# Designing an antibody Fv against a TusC homolog

The target is the TusC homolog from Aliivibrio fischeri. The site is a largely acidic surface of helices, loops and strands, with a hydrophobic patch beside the charges.

Target sequence: MNRLGFVFQSAPHSTSKGREGLDAILAASAYSEDIQIFFIGDGVLQLLKNQEPEKILSRDYISGFKMLELYDLEEIFVCQNAMGNRGIKEEYLLIDVDSISNKDINEKLSQCDQIMVF

Starting Fv: VH: QVELVQSGAEVKKPGESLKISCKGSGYTFTKRSIGWVRQAPGKGLEWMGEIRIKKGTIEYSPSFQGQVTISADKSISTAYLQWSSLKASDTAMYYCARSLRRGRVYGYWGQGTLVTVSS VL: DIALTQPASVSGSPGQSITISCTGTSSDILDSALLSWYQQHPGKAPKLMIYEYSKRASGVSNRFSGSKSGNTASLTISGLQAEDEADYYCSSVSFDDKPTVFGGGTKLTVL

Predicted structure:
């Protein structure tokens, strides 16, 4: 078993880390059947729906994280506290996620063979 | 070895119900999506929809929304395509297909189920 | 809304190269989608040949190649052989929530 954990903790507007993390996940999906993806802290902001579609490139309606569902990556977790502290409900998000506790996140991360943070 | 085995051919009358099946084996059933594709006699392929097995999320083609029901039973690794009231225009070959890891790219296909609807 | 246009038929002689086109009905539809090619012999299920425009599926001969230019994807078969005679379908998967579609299909005849 080779379980890979990908952790997003950075806000979207000040870094390219979200894009870099997404690219890493998609590349890894060719080599691992067991990928878990976590959004913690400000990372949960990367999943918010875009409310101004004209600011997205006119030729590409998919926000990058929608590709996770396209690649059948369904083990996607967000921190309950991060969501609650920012007033974010799951219905505001681009994709379906599991909102879980810090304890559950730590437990799942401890079961990963490798963890990459963005 | 990944395999998708579909239920046998069906001969039905208009107005009858039907549920056809697609059993997956050789992989973890919940880790991939199953799509349904229709091919009317002598015609091309039409995407009907797909189910993401783990979460039960279903997407339908607009042409088939409200016309069929897609479902799955995880406990027996089986996806279903179902009509409540068949029409003669439902006569076709129906394929199930399993996605590769890369989107709705169907790398594995069932053998097809021929459905014939006639008076 | 989303449709993919293919020629109804193409033909070639053994050993030749042929190309099958797949064009989106909107001028920018392939900018926001991935595209695959399927081969279907009579009475058989489709077989995945190419995905993500140019990547060959496992076990597919390197005689099959795919490319994209603007709003047109192309499947090229070099060294044409009798067993290549089949129907060929392109299929798009949108990056947004739009449905997957198939092209109308192209019948390849090998003389």
């Amino acid at each position: 078993m080779n379980r890979l954990g990908f952790v997003f903790q950075s806000a979207p507007h000040s870094t390219s880390k979200g894009r870099e993390g997404l690219d890493a996940i998609l590349a890894a999906s060719a080599y691992s059947e067991d990928i878990q993806i976590f959004f913690i802290g400000d990372g949960v902001l990367q999943l918010l729906k875009n409310q101004e579609p004209e600011k997205i490139l006119s030729r590409d309606y998919i926000s990058g994280f929608k590709m996770l569902e396209l690649y059948d990556l369904e083990e996607i977790f967000v921190c309950q506290n991060a969501m609650g502290n920012r007033g974010i409900k799951e219905e505001y998000l681009l994709i379906d996620v599991d909102s879980i506790s810090n304890k559950d996140i730590n437990e799942k991360l401890s079961q990963c063979d490798q963890i990459m943070v963005f | 070895q990944v395999e998708l085995v579909q239920s046998g051919a069906e001969v039905k009358k208009p107005g009858e119900s039907l549920k056809i099946s697609c059993k997956g084996s050789g992989y973890t059933f919940t880790k991939r999506s199953i799509g349904w594709v229709r091919q009317a006699p002598g015609k091309g392929l039409e995407w009907m929809g797909e189910i993401r097995i783990k979460k039960g999320t279903i997407e339908y083609s607009p042409s088939f929304q409200g016309q069929v029901t897609i479902s799955a039973d995880k406990s027996i690794s089986t996806a279903y395509l179902q009509w409540s009231s068949l029409k003669a225009s439902d006569t076709a070959m129906y394929y199930c297909a399993r996605s590769l890891r890369r989107g709705r790219v169907y790398g594995y296909w069932g053998q097809g189920t021929l459905v014939t609807v006639s008076s | 809304d989303i449709a993919l246009t293919q020629p109804a038929s193409v033909s070639g002689s053994p050993g030749q190269s042929i190309t099958i086109s797949c064009t989106g009905t909107s001028s920018d539809i392939l900018d926001s989608a991935l595209l695959s090619w399927y081969q279907q012999h009579p009475g058989k299920a489709p077989k995945l040949m190419i995905y993500e425009y140019s990547k060959r599926a496992s076990g597919v001969s390197n005689r099959f190649s795919g490319s994209k230019s603007g709003n047109t994807a192309s499947l090229t078969i070099s060294g044409l052989q009798a067993e290549d005679e089949a129907d060929y379908y392109c299929s798009s998967v949108s990056f947004d929530d739009k449905p997957t579609v198939f092209g109308g299909g192209t019948k390849l005849t090998v003389l």

Binder residues carry HC or LC for heavy or light chain, numbered sequentially along each chain, and unprefixed residues are the target's. All structures and binding effects here are computed and would need confirming by experiment. Each round modifies the working design, the best so far. The starting Fv has no reliable modelled pose.

## CDR-H1 and CDR-L3

Round 1 tries HC K31V, which produces no predicted change in binding. Neither lysine nor valine gives a convincing pose, so there are no contacts to interpret, and lysine stays.

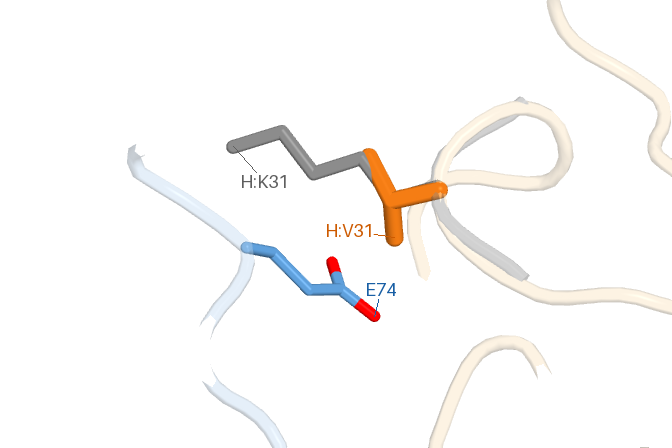
HC K31V near E74, with the old binder overlaid on the new pose, the old side chain gray, the new one orange and target residues blue. These views use one predicted model apiece and draw its polar contacts as dashes; only those that persist from model to model count as bonds in the text.

Round 2 pairs LC S94F with LC F95Q, and these substitutions leave predicted binding as poor as before. Moving the aromatic ring one place along CDR-L3 still yields no dependable pose, and both are dropped.

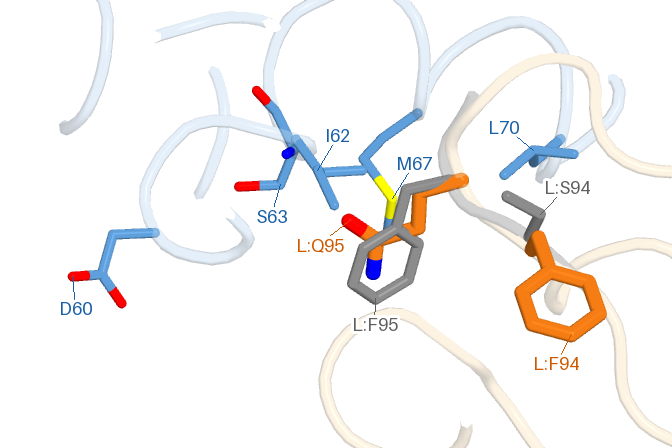
LC S94F and LC F95Q beside I62, M67 and L70.

## CDR-H2 and the acidic loops

In round 3, with HC K54R applied, binding is predicted to be enhanced. A credible pose appears, in which the arginine hydrogen-bonds to the E74 backbone and lies against E74 and E75. The charge is unchanged, so the benefit probably comes from arginine's longer reach and flat, donor-rich guanidinium group. This becomes the working design.

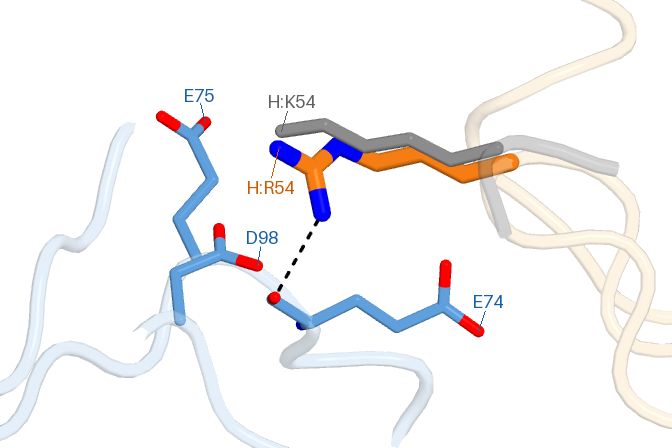
HC K54R with E74, E75 and D98.

In round 4, the binder bearing HC K55R outperforms the working design in the prediction. The lysine forms a salt bridge with D98. Arginine keeps it, rests against D96 and V97, and hydrogen-bonds to the backbones of E74, D96 and V97. Gripping the main chain likely anchors the loop better than a charge pair alone. The substitution is kept.

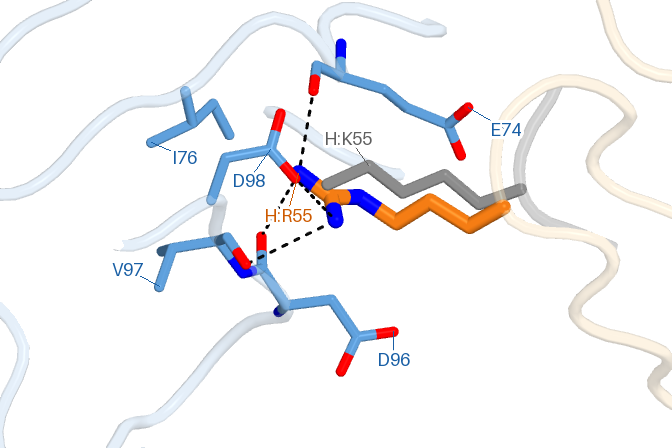
HC K55R among E74, D96, V97 and D98.

## The heavy-chain loops around E33 and D72

Round 5 puts HC T30Y, HC R101T and HC R104M on the binder, and predicted affinity decreases. In CDR-H1, HC 30 trades a glancing contact with E74 for one with E75. In CDR-H3, HC R101 hydrogen-bonds to the S32 and E33 backbones and leans on E33, Y71 and L73, whereas threonine bonds to the S29 backbone and retains only the E33 packing. HC M104 preserves the main-chain hydrogen bond with L70 and adds packing there.

Elsewhere, the salt bridges from HC R32 to E33 and LC D97 to K66 disappear, LC F95 leaves M67, and HC K31 approaches the like-charged R3. These changes may explain the decline, but no single substitution can be blamed. None is kept.

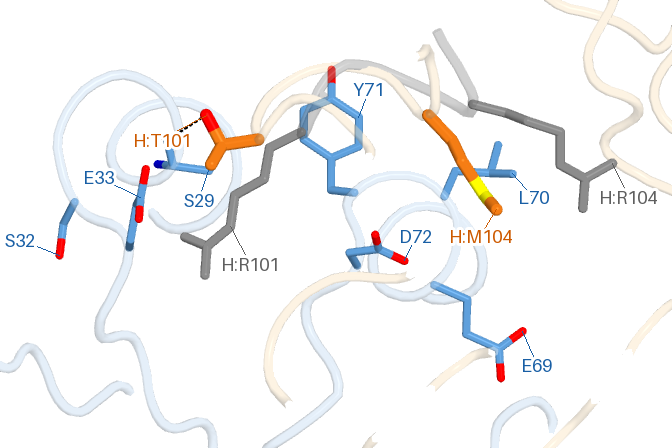
HC R101T and HC R104M with S29, E33, L70 and Y71.

Round 6 combines HC L100A, HC R101K and HC V105S, and the computed effect on binding is about neutral. HC L100 only grazes D72, its replacement makes no lasting contact, and HC 105 makes none in either form. Lysine retains the S32 and Y71 contacts and forms a salt bridge with E33. HC R52 gains a bridge to D96 while HC K31 loses one to D34, so the changes may cancel. The working design stands.

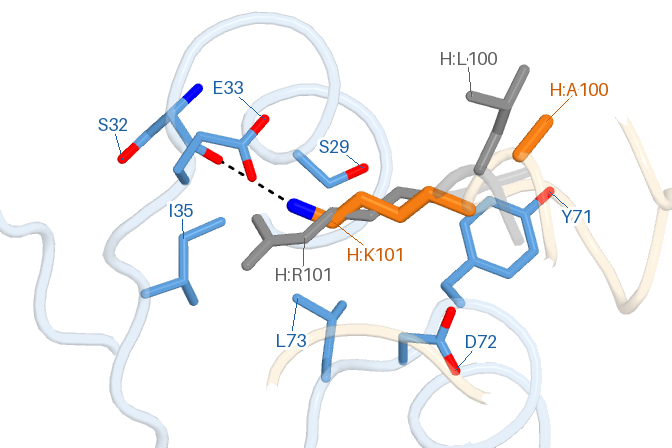
HC L100A and HC R101K near S32, E33, Y71 and D72.

Round 7 tries HC S33R, which produces essentially unaltered predicted binding. This CDR-H1 serine hydrogen-bonds to D72. Arginine forms a salt bridge there, contacts L70 and bonds to the E69 backbone, but HC R52 loses its E69 packing and LC D97 its bridge to K66. A better-connected residue need not make a better interface, and serine stays.

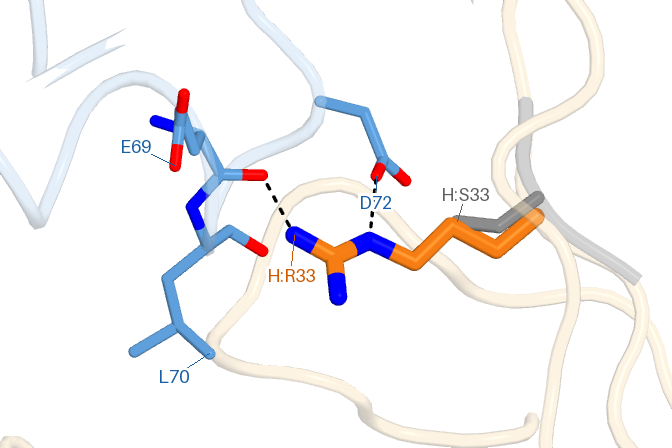
HC S33R with E69, L70 and D72.

In round 8, what HC R101A does to modelled binding is leave it about as is. The arginine's contacts with S32, E33, Y71 and L73 give way to packing and a main-chain hydrogen bond at S29, and CDR-H1 loses salt bridges to E33 and D34. The long side chain apparently brings little net benefit. Alanine is not adopted.

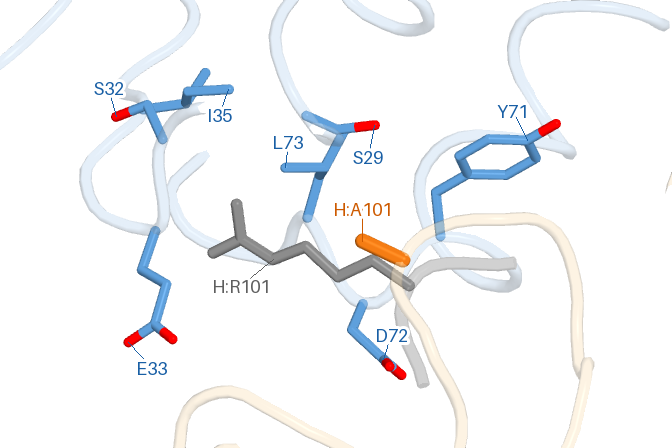
HC R101A beside S29, S32, E33 and Y71.

In round 9, with HC S33T, HC T57K and LC D96E applied, binding is expected to be enhanced. Threonine preserves the hydrogen bond to D72, and LC 96 has no stable contact before or after. In CDR-H2, HC 57 goes from brushing the target's D96 to forming a salt bridge with it. HC R52 also bridges to D96, and HC R104 settles against L70. Better charge pairing is a plausible cause, though the lysine is never tested alone. All three are carried forward.

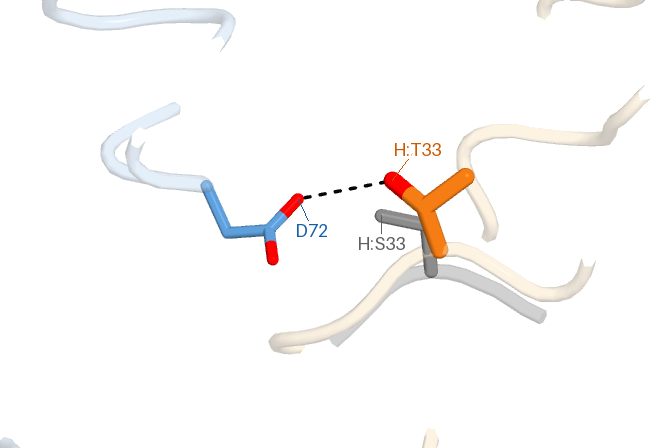
HC S33T next to D72.

## The surface around L70 and Y71

In round 10, the binder bearing HC R104G and LC L35V slightly outperforms the working design in predicted binding. Glycine gives up arginine's packing against L70 but keeps the main-chain hydrogen bond, which needs no side chain. LC 35, in CDR-L1, has no persistent target contact either way, while LC V93 now meets L70. The smaller residues may let the loops fit more closely, though either could be responsible. Both are kept.

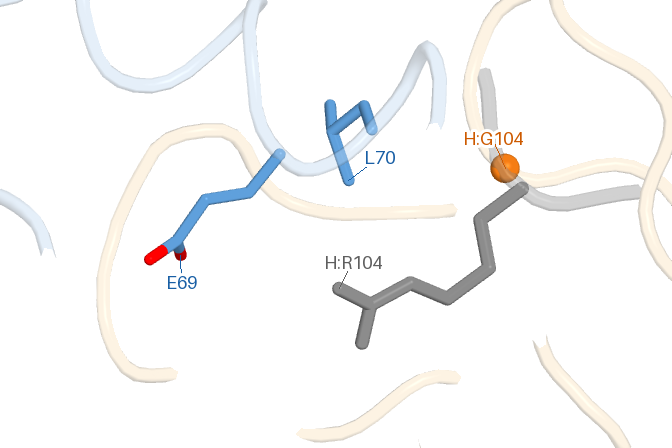
HC R104G beside E69 and L70.

Round 11 puts HC G103Y on the binder, and computed affinity decreases. The glycine only skims L70 and Y71. Tyrosine presses against L70, and the main-chain bonding to that residue moves from HC G104 to HC R102 and HC Y103. LC E52 loses its hydrogen bond to Y71, and LC V93 its L70 packing. The ring seems to rearrange CDR-H3 at the light chain's expense, and glycine stays.

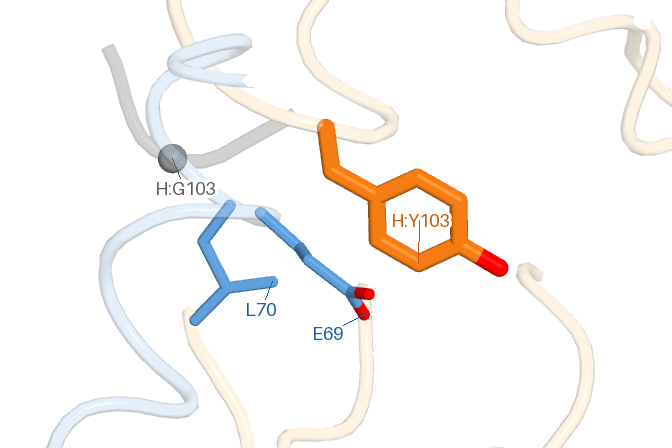
HC G103Y near E69 and L70, with the old binder overlaid on the new pose.

In round 12, the predicted effect of LC E52Y on binding is a large reduction. This CDR-L2 glutamate hydrogen-bonds to Y71, and with tyrosine the Fv has no trustworthy pose at all. A carboxylate is a good acceptor for a phenolic hydroxyl, and a bulky neutral ring may be unable to replace it, although no new contacts are available to show why. Glutamate is retained.

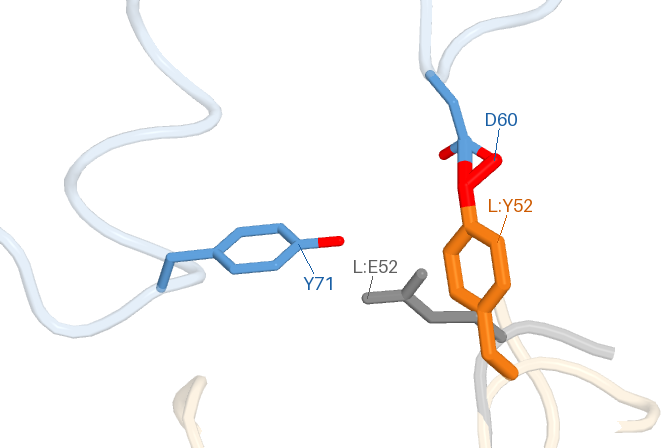
LC E52Y with D60 and Y71.

Round 13 tries HC R102Y, which produces far weaker predicted binding. Arginine lightly touches A30, L70 and Y71. Tyrosine sits against L70 and Y71 and bonds to D72 through its backbone, but the pose shifts, separating HC R52 from its E69 packing and breaking the bond between HC G104 and L70. As in round 11, an aromatic ring appears to gain local contacts by displacing its neighbors. It is discarded.

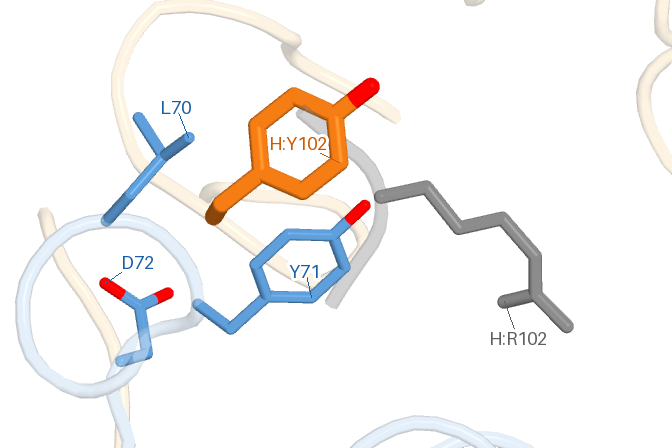
HC R102Y near L70, Y71 and D72, with the old binder overlaid on the new pose.

## The flanks of the hydrophobic patch

Round 14 pairs HC R54Y with LC V93T, which leave predicted binding roughly as is. Tyrosine keeps the packing against E74 and E75, loses the E74 backbone bond, and replaces the salt bridge that arginine by now makes to D98 with a hydrogen bond. Threonine loosens the L70 contact, while LC E96 gains a salt bridge with K66, perhaps compensating. Neither is adopted.

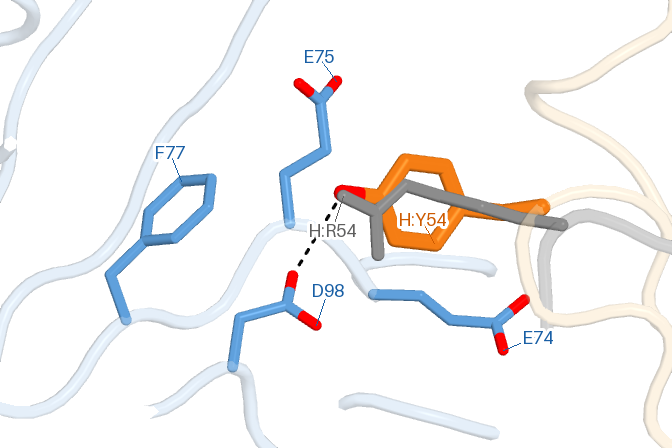
HC R54Y with E74, E75 and D98.

In round 15, with HC R101G applied, binding is predicted to be enhanced. Arginine's bond to the S32 backbone and its packing against E33, Y71 and L73 are replaced by a hydrogen bond from the glycine backbone to D72. Since alanine is neutral here, removing bulk seems insufficient, and glycine may permit a backbone shape that the other residues disfavor. It is kept.

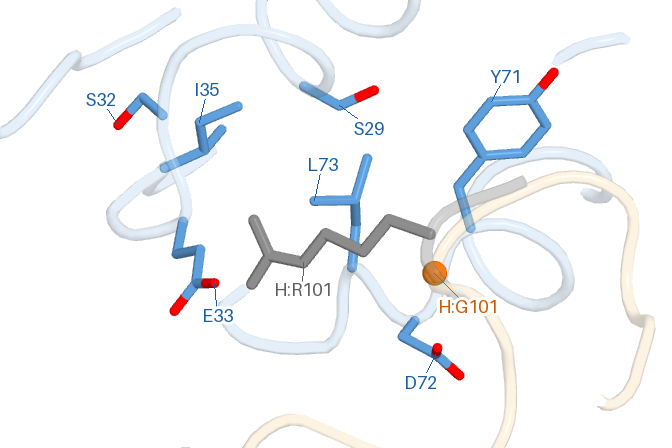
HC R101G with S32, E33, Y71 and D72.

## The whole interface

The round 15 design is the best overall, carrying HC S33T, HC K54R, HC K55R, HC T57K, HC R101G, HC R104G, LC L35V and LC D96E. It is predicted to bind far better than the start, with moderate confidence in the modelled interface.

Final Fv: VH: QVELVQSGAEVKKPGESLKISCKGSGYTFTKRTIGWVRQAPGKGLEWMGEIRIRRGKIEYSPSFQGQVTISADKSISTAYLQWSSLKASDTAMYYCARSLGRGGVYGYWGQGTLVTVSS VL: DIALTQPASVSGSPGQSITISCTGTSSDILDSALVSWYQQHPGKAPKLMIYEYSKRASGVSNRFSGSKSGNTASLTISGLQAEDEADYYCSSVSFEDKPTVFGGGTKLTVL

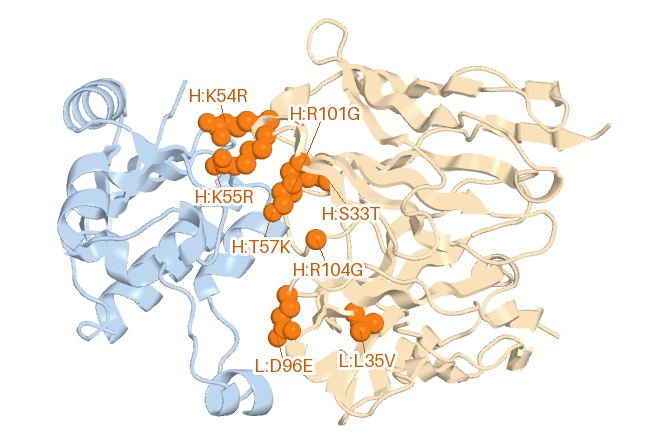
The final complex, with the target pale blue, the binder pale orange and side chains that differ from the start as orange spheres.

The predictions favor a positively charged CDR-H2 facing E74, D96 and D98, with arginine at HC 52 and lysine at HC 57. Arginine is preferred over lysine at HC 54 and HC 55, where it also engages the target backbone, although tyrosine at HC 54 is tolerated in one pairing. A small hydroxyl side chain at HC 33 suffices for D72, which HC S99 also hydrogen-bonds.

In CDR-H3 they favor main-chain contact with D72 and L70, with glycines at HC 101, HC 103 and HC 104 around HC R102, which rests on A30 and Y71. The light chain supplies a carboxylate at LC 52 for Y71, nonpolar LC V93 for L70, aromatic LC F95 for I62, M67 and L70, and acidic LC D97 for K66.

They disfavor tyrosine at HC 102, HC 103 and LC 52 and, by inference, other added bulk that disturbs the hydrogen bonds to L70 and Y71.